Engineer: What surface does this minibinder cover on ClpS, the ATP-dependent Clp protease adapter protein from Synechococcales?

The target is: MTHASETPVSSPGGGAAVMERQPETVRKPSPRYRVLLHNDPVNSMEYVVTSLREVVPSLSEQDAMAVMLEAHNSGVGLVIVCDIEPAEFYCESLKAKGLTSTIEPEE

The 93-residue starting binder is: SNNERKIPLSVLADRIEETIRMIKGKPEERKRLKRLYDELAAAGEDEEAEETKRELERTIRAEEAGPENKKFLRRLHKKFAAQNAREEAEARQ

Predicted starting complex, target first:
Amino acid sequence: MTHASETPVSSPGGGAAVMERQPETVRKPSPRYRVLLHNDPVNSMEYVVTSLREVVPSLSEQDAMAVMLEAHNSGVGLVIVCDIEPAEFYCESLKAKGLTSTIEPEE
Amino acid sequence: SNNERKIPLSVLADRIEETIRMIKGKPEERKRLKRLYDELAAAGEDEEAEETKRELERTIRAEEAGPENKKFLRRLHKKFAAQNAREEAEARQ
């Protein structure tokens, strides 16, 4: 025994017509992260390039040089884009070598 | 969106050469800066002098690192320029 409605609230008809199945749950793709190297006024350029290649073995000498020059000339260079777990590993490994590194979502 | 960045060798070589031109590290400038540092140290130890000495120390370190960085960049520039010339010659065959 229960009455759903006691007061006939004269609602605008539009409200009752807006019933819908809410959209299905949207799973976001696994986000990618940029691993960044920041300008380094302390370490030599050679040490930076060597460290980049030791931490990220997939970087060629050309790519590691480009990253280092980008950081030197522009303040920050893009090391690699990858999933969060390897990005955190690379970032912490670069920091362990005395370099300044951060990660950020790719988008 | 792979993890590789592919920069053309000619572009990389140009950036290296440009960077060499911007790097400080002349011995005469380093000696001049060290003399200024010593003069400030002899003149006193107030707060303004300490700040200036810190700025000079940073500048002196940059001048000291410059020759090493230039040597490294010249070595890599020569290496990449030679590689680029080989690749261009092969492409013409």

Analyst: A mostly helical patch, where the target's hydrophobic Met45, Val49, Met65, Ala66 and Leu69 lie alongside polar Glu46, Glu61, Gln62 and Asn73. The binder covers it with two helices and an N-terminal loop. All structures and outcomes here are computed predictions, not measurements.

Engineer: Binder Ala62, in helix 2, has no stable target contact. Predict the effect of A62E on complex formation.

Analyst: Complex formation is predicted to be favoured, so the swap stays. Glu62 only grazes target Pro41, too little to explain the gain.

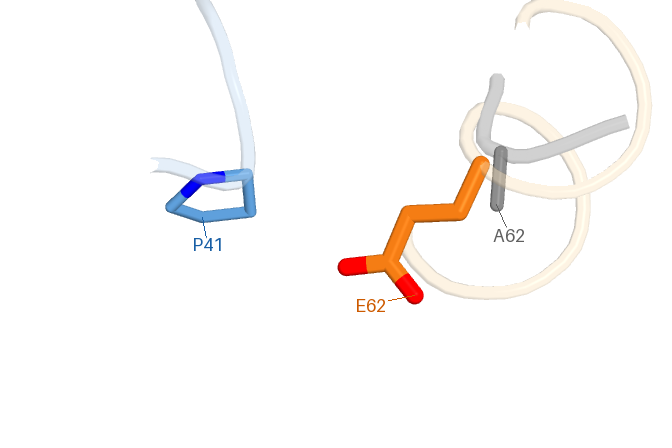
A62E beside target Pro41, with the old side chain gray, the new one orange and the target's residues blue. Only one of the repeated predictions is pictured each time, with dashes for its possible hydrogen bonds; a bond that most other predictions lack is treated as absent in the text.

Engineer: Each step builds on the best design so far. Consider K24E, at a helix 1 position with no lasting target contact. Does it raise, lower or preserve binding?

Analyst: It lowers predicted binding sharply and is dropped. No reliable bound arrangement emerges. The charge reversal might disturb the binder's own electrostatics.

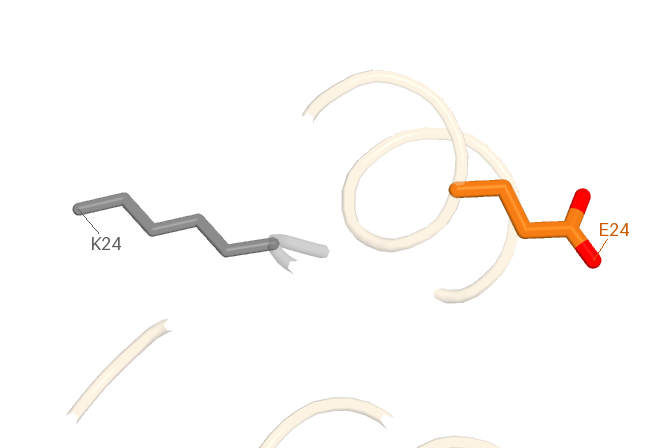
K24E, with no target residue close enough to draw.

Engineer: Rate A13E, T19S, E45A and Q83K together for affinity. In helix 1, binder Thr19 rests against target Leu69 and hydrogen-bonds to target Asn73. In helix 2, Gln83 brushes target Gln62. Binder Ala13 (helix 1) and Glu45 (loop) lack steady contacts.

Analyst: Strongly negative, most likely, so none is kept. The complex cannot be placed with confidence. Losing threonine's methyl group may loosen packing, but no single swap can be blamed.

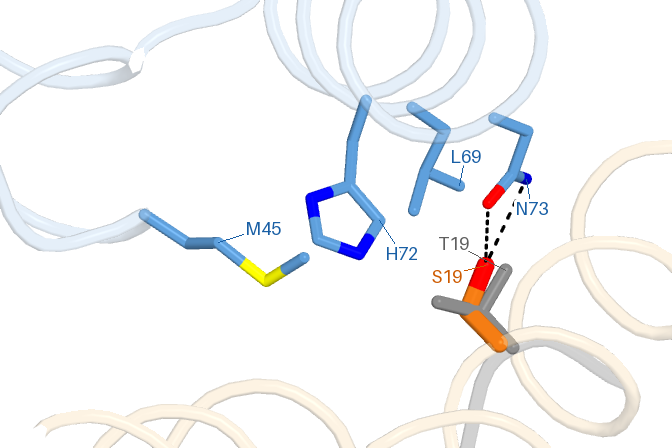
T19S with target Met45, Leu69, His72 and Asn73.

Engineer: Binder Leu73, in helix 2, sits against target Met45. Verdict on L73P?

Analyst: Highly detrimental in the prediction, so leucine stays. There is no dependable pose. Proline lacks a backbone amide hydrogen and probably distorts the helix where it meets the target.

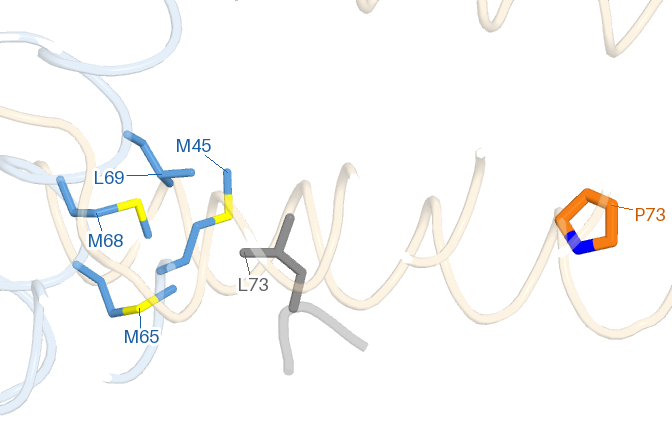
L73P with target Met45, Met65, Met68 and Leu69.

Engineer: Binder Ile23 also meets target Met45, from helix 1. Does I23F weaken or strengthen the association?

Analyst: It greatly weakens the modelled association and is rejected. The binder finds no convincing placement, perhaps because a rigid ring cannot fit where isoleucine does.

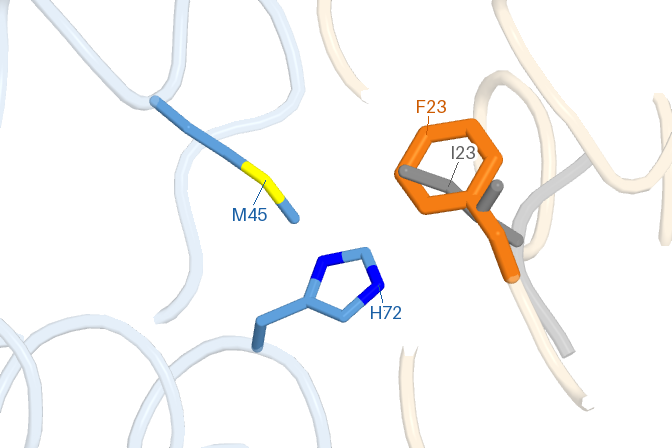
I23F with target Met45 and His72.

Engineer: Binder Asn69, in helix 2, lies against target Met45 and hydrogen-bonds to its backbone. So if I introduce N69S, does binding go down?

Analyst: Yes, predicted binding drops steeply, so asparagine stays. The bound geometry becomes uncertain. Serine can form hydrogen bonds too, but may be too short to reach that backbone.

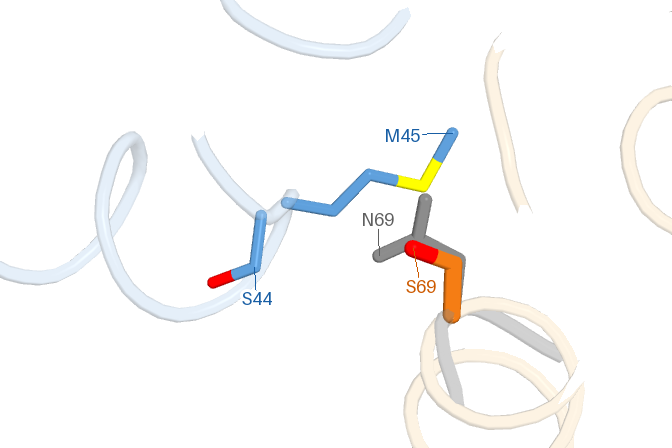
N69S with target Ser44 and Met45.

Engineer: Binder Lys79, in helix 2, forms a salt bridge with target Glu61. What does K79E do to complex formation?

Analyst: It is predicted to be heavily disfavoured, and the swap is discarded. No trustworthy pose results. An attractive charge pair probably becomes a repulsive one.

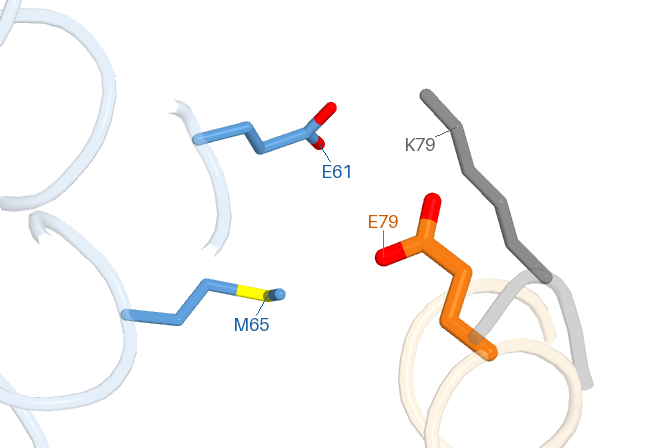
K79E with target Glu61 and Met65.

Engineer: Consider R75M, replacing the helix 2 arginine that forms a salt bridge with target Glu46. Is binding raised, lowered or preserved?

Analyst: Computed binding is much lower, so arginine remains. The docking is unresolved. Methionine is long and flexible but uncharged, which suggests that the charge matters here.

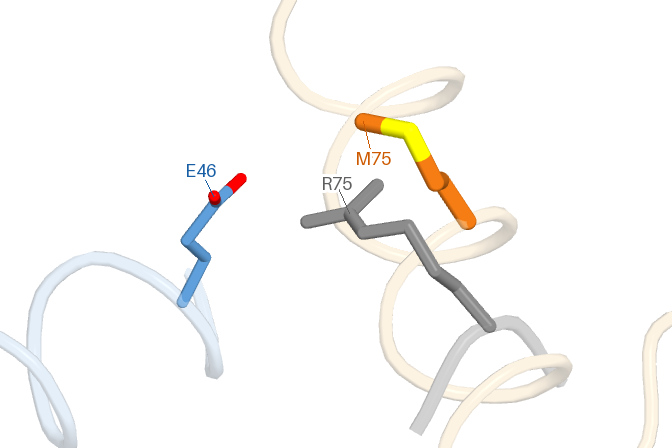
R75M with target Glu46.

Engineer: Binder Gln83 only skims target Gln62 from helix 2. Is Q83L positive, negative or null for affinity?

Analyst: Very negative, by prediction, and it is set aside. No credible complex appears. Losing so faint a contact hardly explains that, though this position may prefer a neutral polar group.

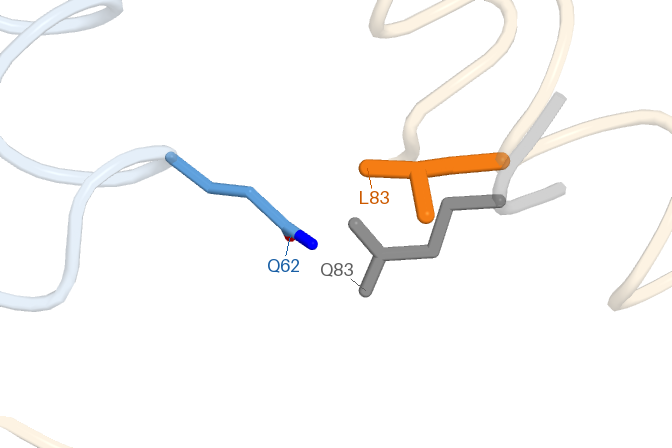
Q83L with target Gln62.

Engineer: Verdict on K6R, A13V, R15K and R61Q together? Binder Lys6, in the loop, grazes target Asp63, and Arg15, in helix 1, grazes target Leu69. Binder Ala13 and Arg61, the latter in helix 2, hold no steady contacts.

Analyst: Predicted to be beneficial, and all four carry forward. Binder Arg6 nestles against target Asp63, makes a backbone hydrogen bond with it, and hydrogen-bonds to the backbone of target Leu78 and Val79. Binder Arg5 and Gln83 gain hydrogen bonds to target Gln62. The other three swaps leave their contacts as they were. Arginine's branched tip suits backbone carbonyls, making it a plausible contributor, though this step doesn't isolate it.

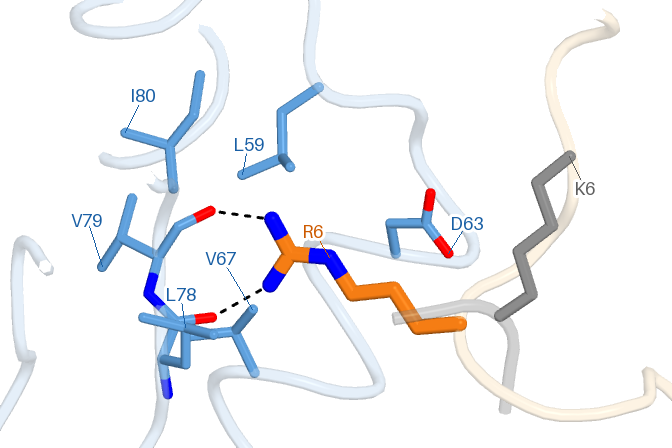
K6R with target Leu59, Asp63, Val67, Leu78, Val79 and Ile80.

Engineer: Binder Gly66, in helix 2, has no regular partner on the target. Does G66A weaken or strengthen the association?

Analyst: Neither, to any clear degree, in the prediction, so glycine stays. Alanine makes no stable contact either, and its greater helix preference brings no evident benefit.

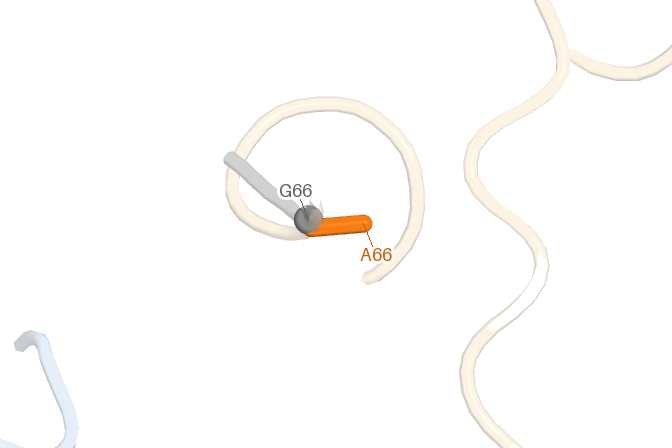
G66A, with no target residue within drawing range.

Engineer: So if I introduce R5K, R6L, N69W and R75Y, does binding go down? In the loop, binder Arg5 bonds to target Gln62, and Arg6 to target Asp63, Leu78 and Val79. In helix 2, Asn69 holds target Met45 and Arg75 pairs with target Glu46.

Analyst: Yes, it is expected to plunge, and the set is dropped. No clear pose survives. Several polar links are probably lost together, so their shares cannot be separated.

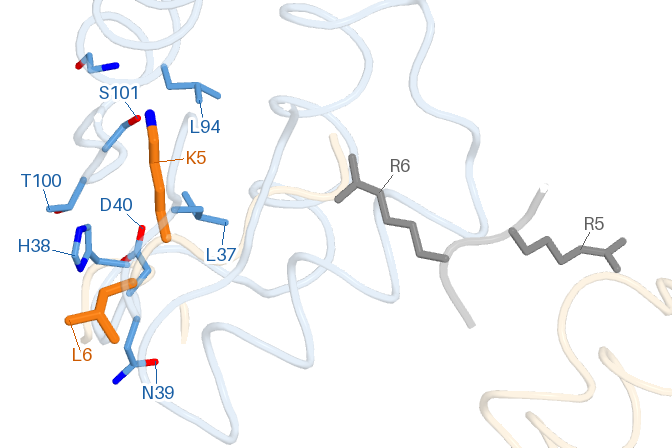
R6L and R5K laid onto the earlier pose, with target Leu37, His38, Asn39, Asp40, Leu94, Lys95, Thr100 and Ser101.

Engineer: Predict the outcome of L36R with R58A. Neither binder Leu36, in helix 1, nor Arg58, in helix 2, steadily touches the target.

Analyst: Complex formation is predicted to be favoured, making this the best design so far. Neither new residue engages the target, and binder Arg5 and Leu9 lose, respectively, a hydrogen bond and packing with target Gln62. The contacts don't explain the improvement.

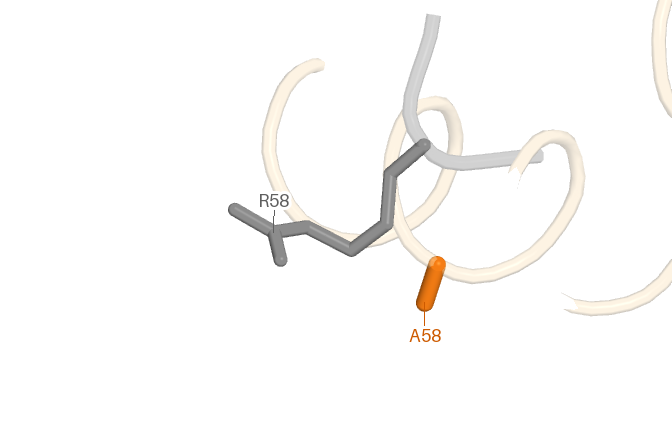
R58A, with no target residue near enough to show.

Engineer: Consider K26L, at a helix 1 site without a persistent target contact. Does binding rise, fall or hold?

Analyst: Modelled binding rises, and the swap is kept. Leu26 has no steady contact itself, but binder Glu62 gains a hydrogen bond to target His72, while binder Ile23 stops packing against target Met45. The effect may be indirect, through a small adjustment of the helices.

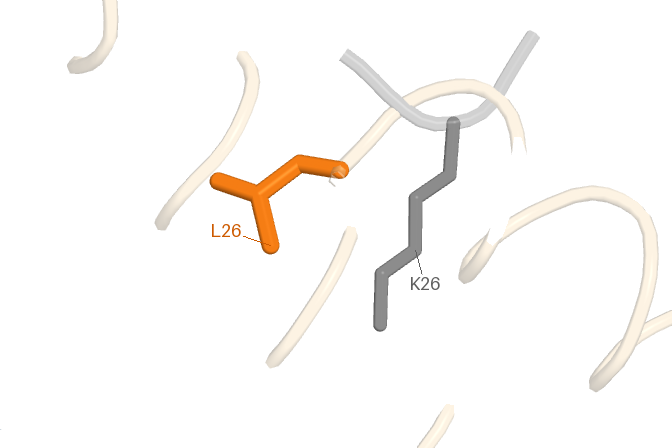
K26L, with no target residue close enough to draw.

Engineer: Rate L73F for affinity. That helix 2 leucine still leans on target Met45.

Analyst: Negative, most likely, so leucine is retained. Phe73 reaches target Met45, Met65, Met68 and Leu69. However, binder Leu12 loses target Ala66, binder Leu76 loses target Glu61, and binder Thr19 loses its hydrogen bond to target Asn73. The bulkier ring seems to gain local packing by prying other contacts apart.

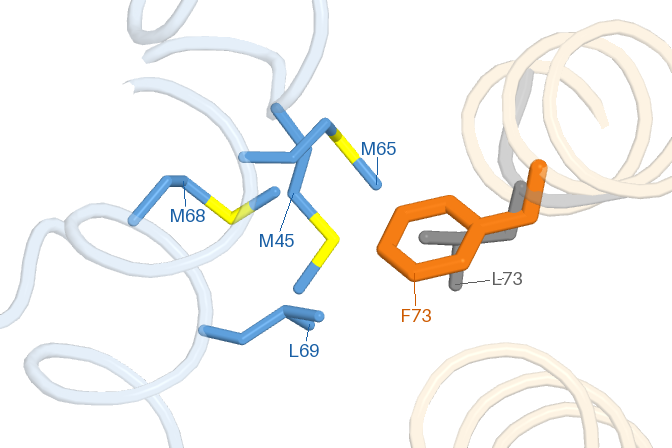
L73F with target Met45, Met65, Met68 and Leu69.

Engineer: Verdict on R6F, I20K, P27Y and Q61R? Binder Arg6 ties the loop to target Asp63, Leu78 and Val79, and binder Gln61 now brushes target Pro41 and Val42. Binder Ile20 and Pro27, in helix 1, lack stable contacts.

Analyst: Severely detrimental as computed, so none is adopted. The binder shifts. Its Phe6 merely grazes target Gln62, and the other new residues make no steady contact. Binder Arg5 takes up target Asp63, including a salt bridge, but binder Leu12 loses target Gln62, Met65 and Ala66. Losing the Arg6 hydrogen bonds may contribute, as may the other swaps.

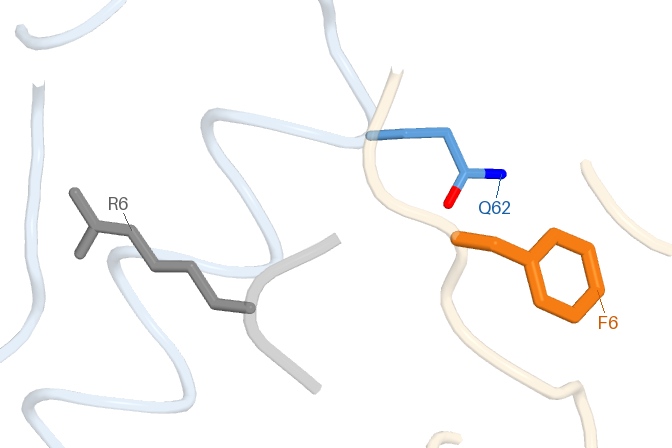
R6F with target Gln62.

Engineer: Do R6M, I16W, N69F and F80M together weaken or strengthen the association? Binder Arg6 has those same loop contacts, and Asn69 bonds to target Met45. Binder Ile16 (helix 1) covers target Met65, and Phe80 (helix 2) covers target Glu61, Gln62 and Met65.

Analyst: They weaken the predicted association drastically and are discarded. The binder has no settled placement. Removing hydrogen bonds while reshaping the packing around target Met65 may be too disruptive.

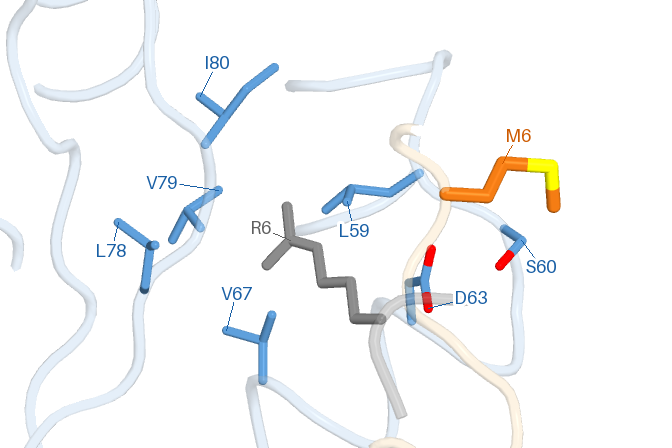
R6M with target Leu59, Ser60, Asp63, Val67, Leu78, Val79 and Ile80.

Engineer: Binder Glu62 hydrogen-bonds to target His72 from helix 2. If I introduce E62F, does binding go down?

Analyst: No, predicted binding holds about steady, and glutamate stays. Phe62 lies against target Asn39, Asp40, Pro41 and His72, and binder Leu9 regains target Gln62. The added packing may offset the lost hydrogen bond.

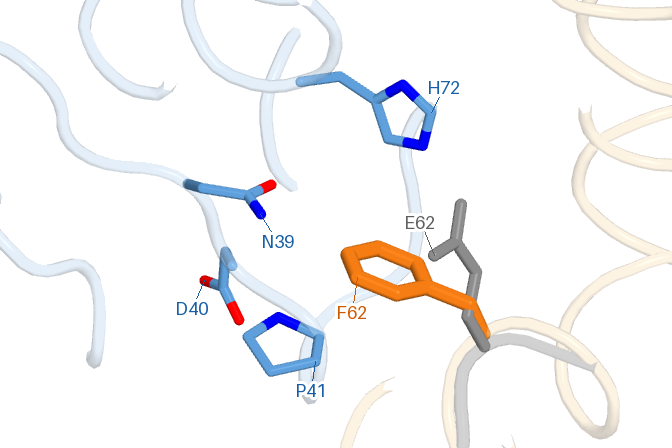
E62F with target Asn39, Asp40, Pro41 and His72.

Engineer: Binder Arg5, in the loop, now only skims target Gln62 and Asp63. Predict how R5M affects complex formation.

Analyst: It is predicted to be strongly disfavoured, so arginine stays. Met5 settles on target Ala66 and the pose moves. Binder Ile7 gains a backbone hydrogen bond to target Gln62 and packing with target Met65 and Leu69, but binder Arg6 loses its hold on target Asp63 and Leu78. A hydrophobic side chain here may pull the loop out of register.

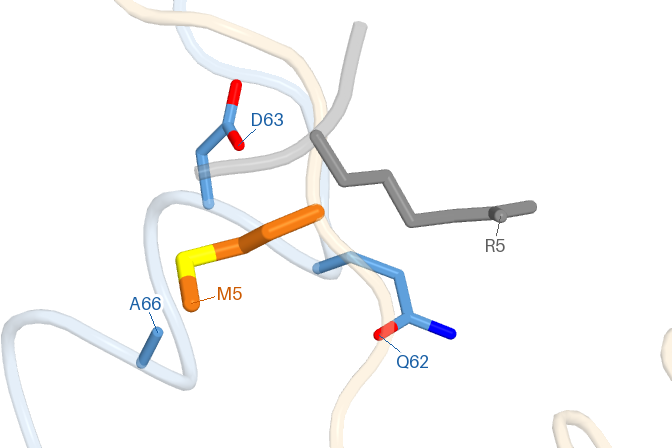
R5M with target Gln62, Asp63 and Ala66.

Engineer: Which design is best overall?

Analyst: The one carrying K6R, A13V, R15K, K26L, L36R, R58A, R61Q and A62E. It is predicted to be far better than the start, with a confidently modelled interface.

Its sequence is: SNNERRIPLSVLVDKIEETIRMIKGLPEERKRLKRRYDELAAAGEDEEAEETKRELEATIQEEEAGPENKKFLRRLHKKFAAQNAREEAEARQ

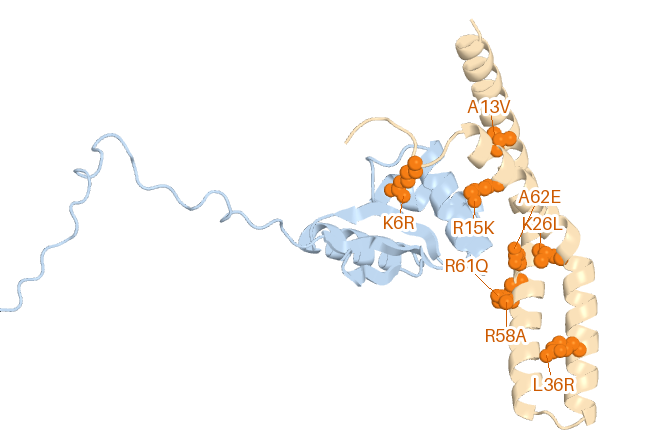
The whole final complex, with the target pale blue, the binder pale orange and side chains that differ from the start as orange spheres.

Engineer: What does this target want from a binder?

Analyst: The predictions favour a closely fitted hydrophobic centre, with binder Ile7, Leu12, Ile16, Phe72, Leu73, Leu76 and Phe80 covering target Met45, Val49, Met65 and Ala66. Around it, they favour positive charges at binder positions 75 and 79, facing target Glu46 and Glu61, and asparagine at 69 for the backbone of target Met45. In the loop, they favour arginines at 5 and 6, the latter reaching target Asp63, Leu78 and Val79. Binder Thr19, Glu62 and Gln83 add hydrogen bonds, though position 62 also tolerates phenylalanine.

On the binder, they argue against proline at 73, phenylalanine at 23 or 73, shortening Asn69, removing the salt bridges, methionine at 5 and leucine at 83. Positions without target contacts need care too, since K26L improves predicted binding while K24E sharply reduces it.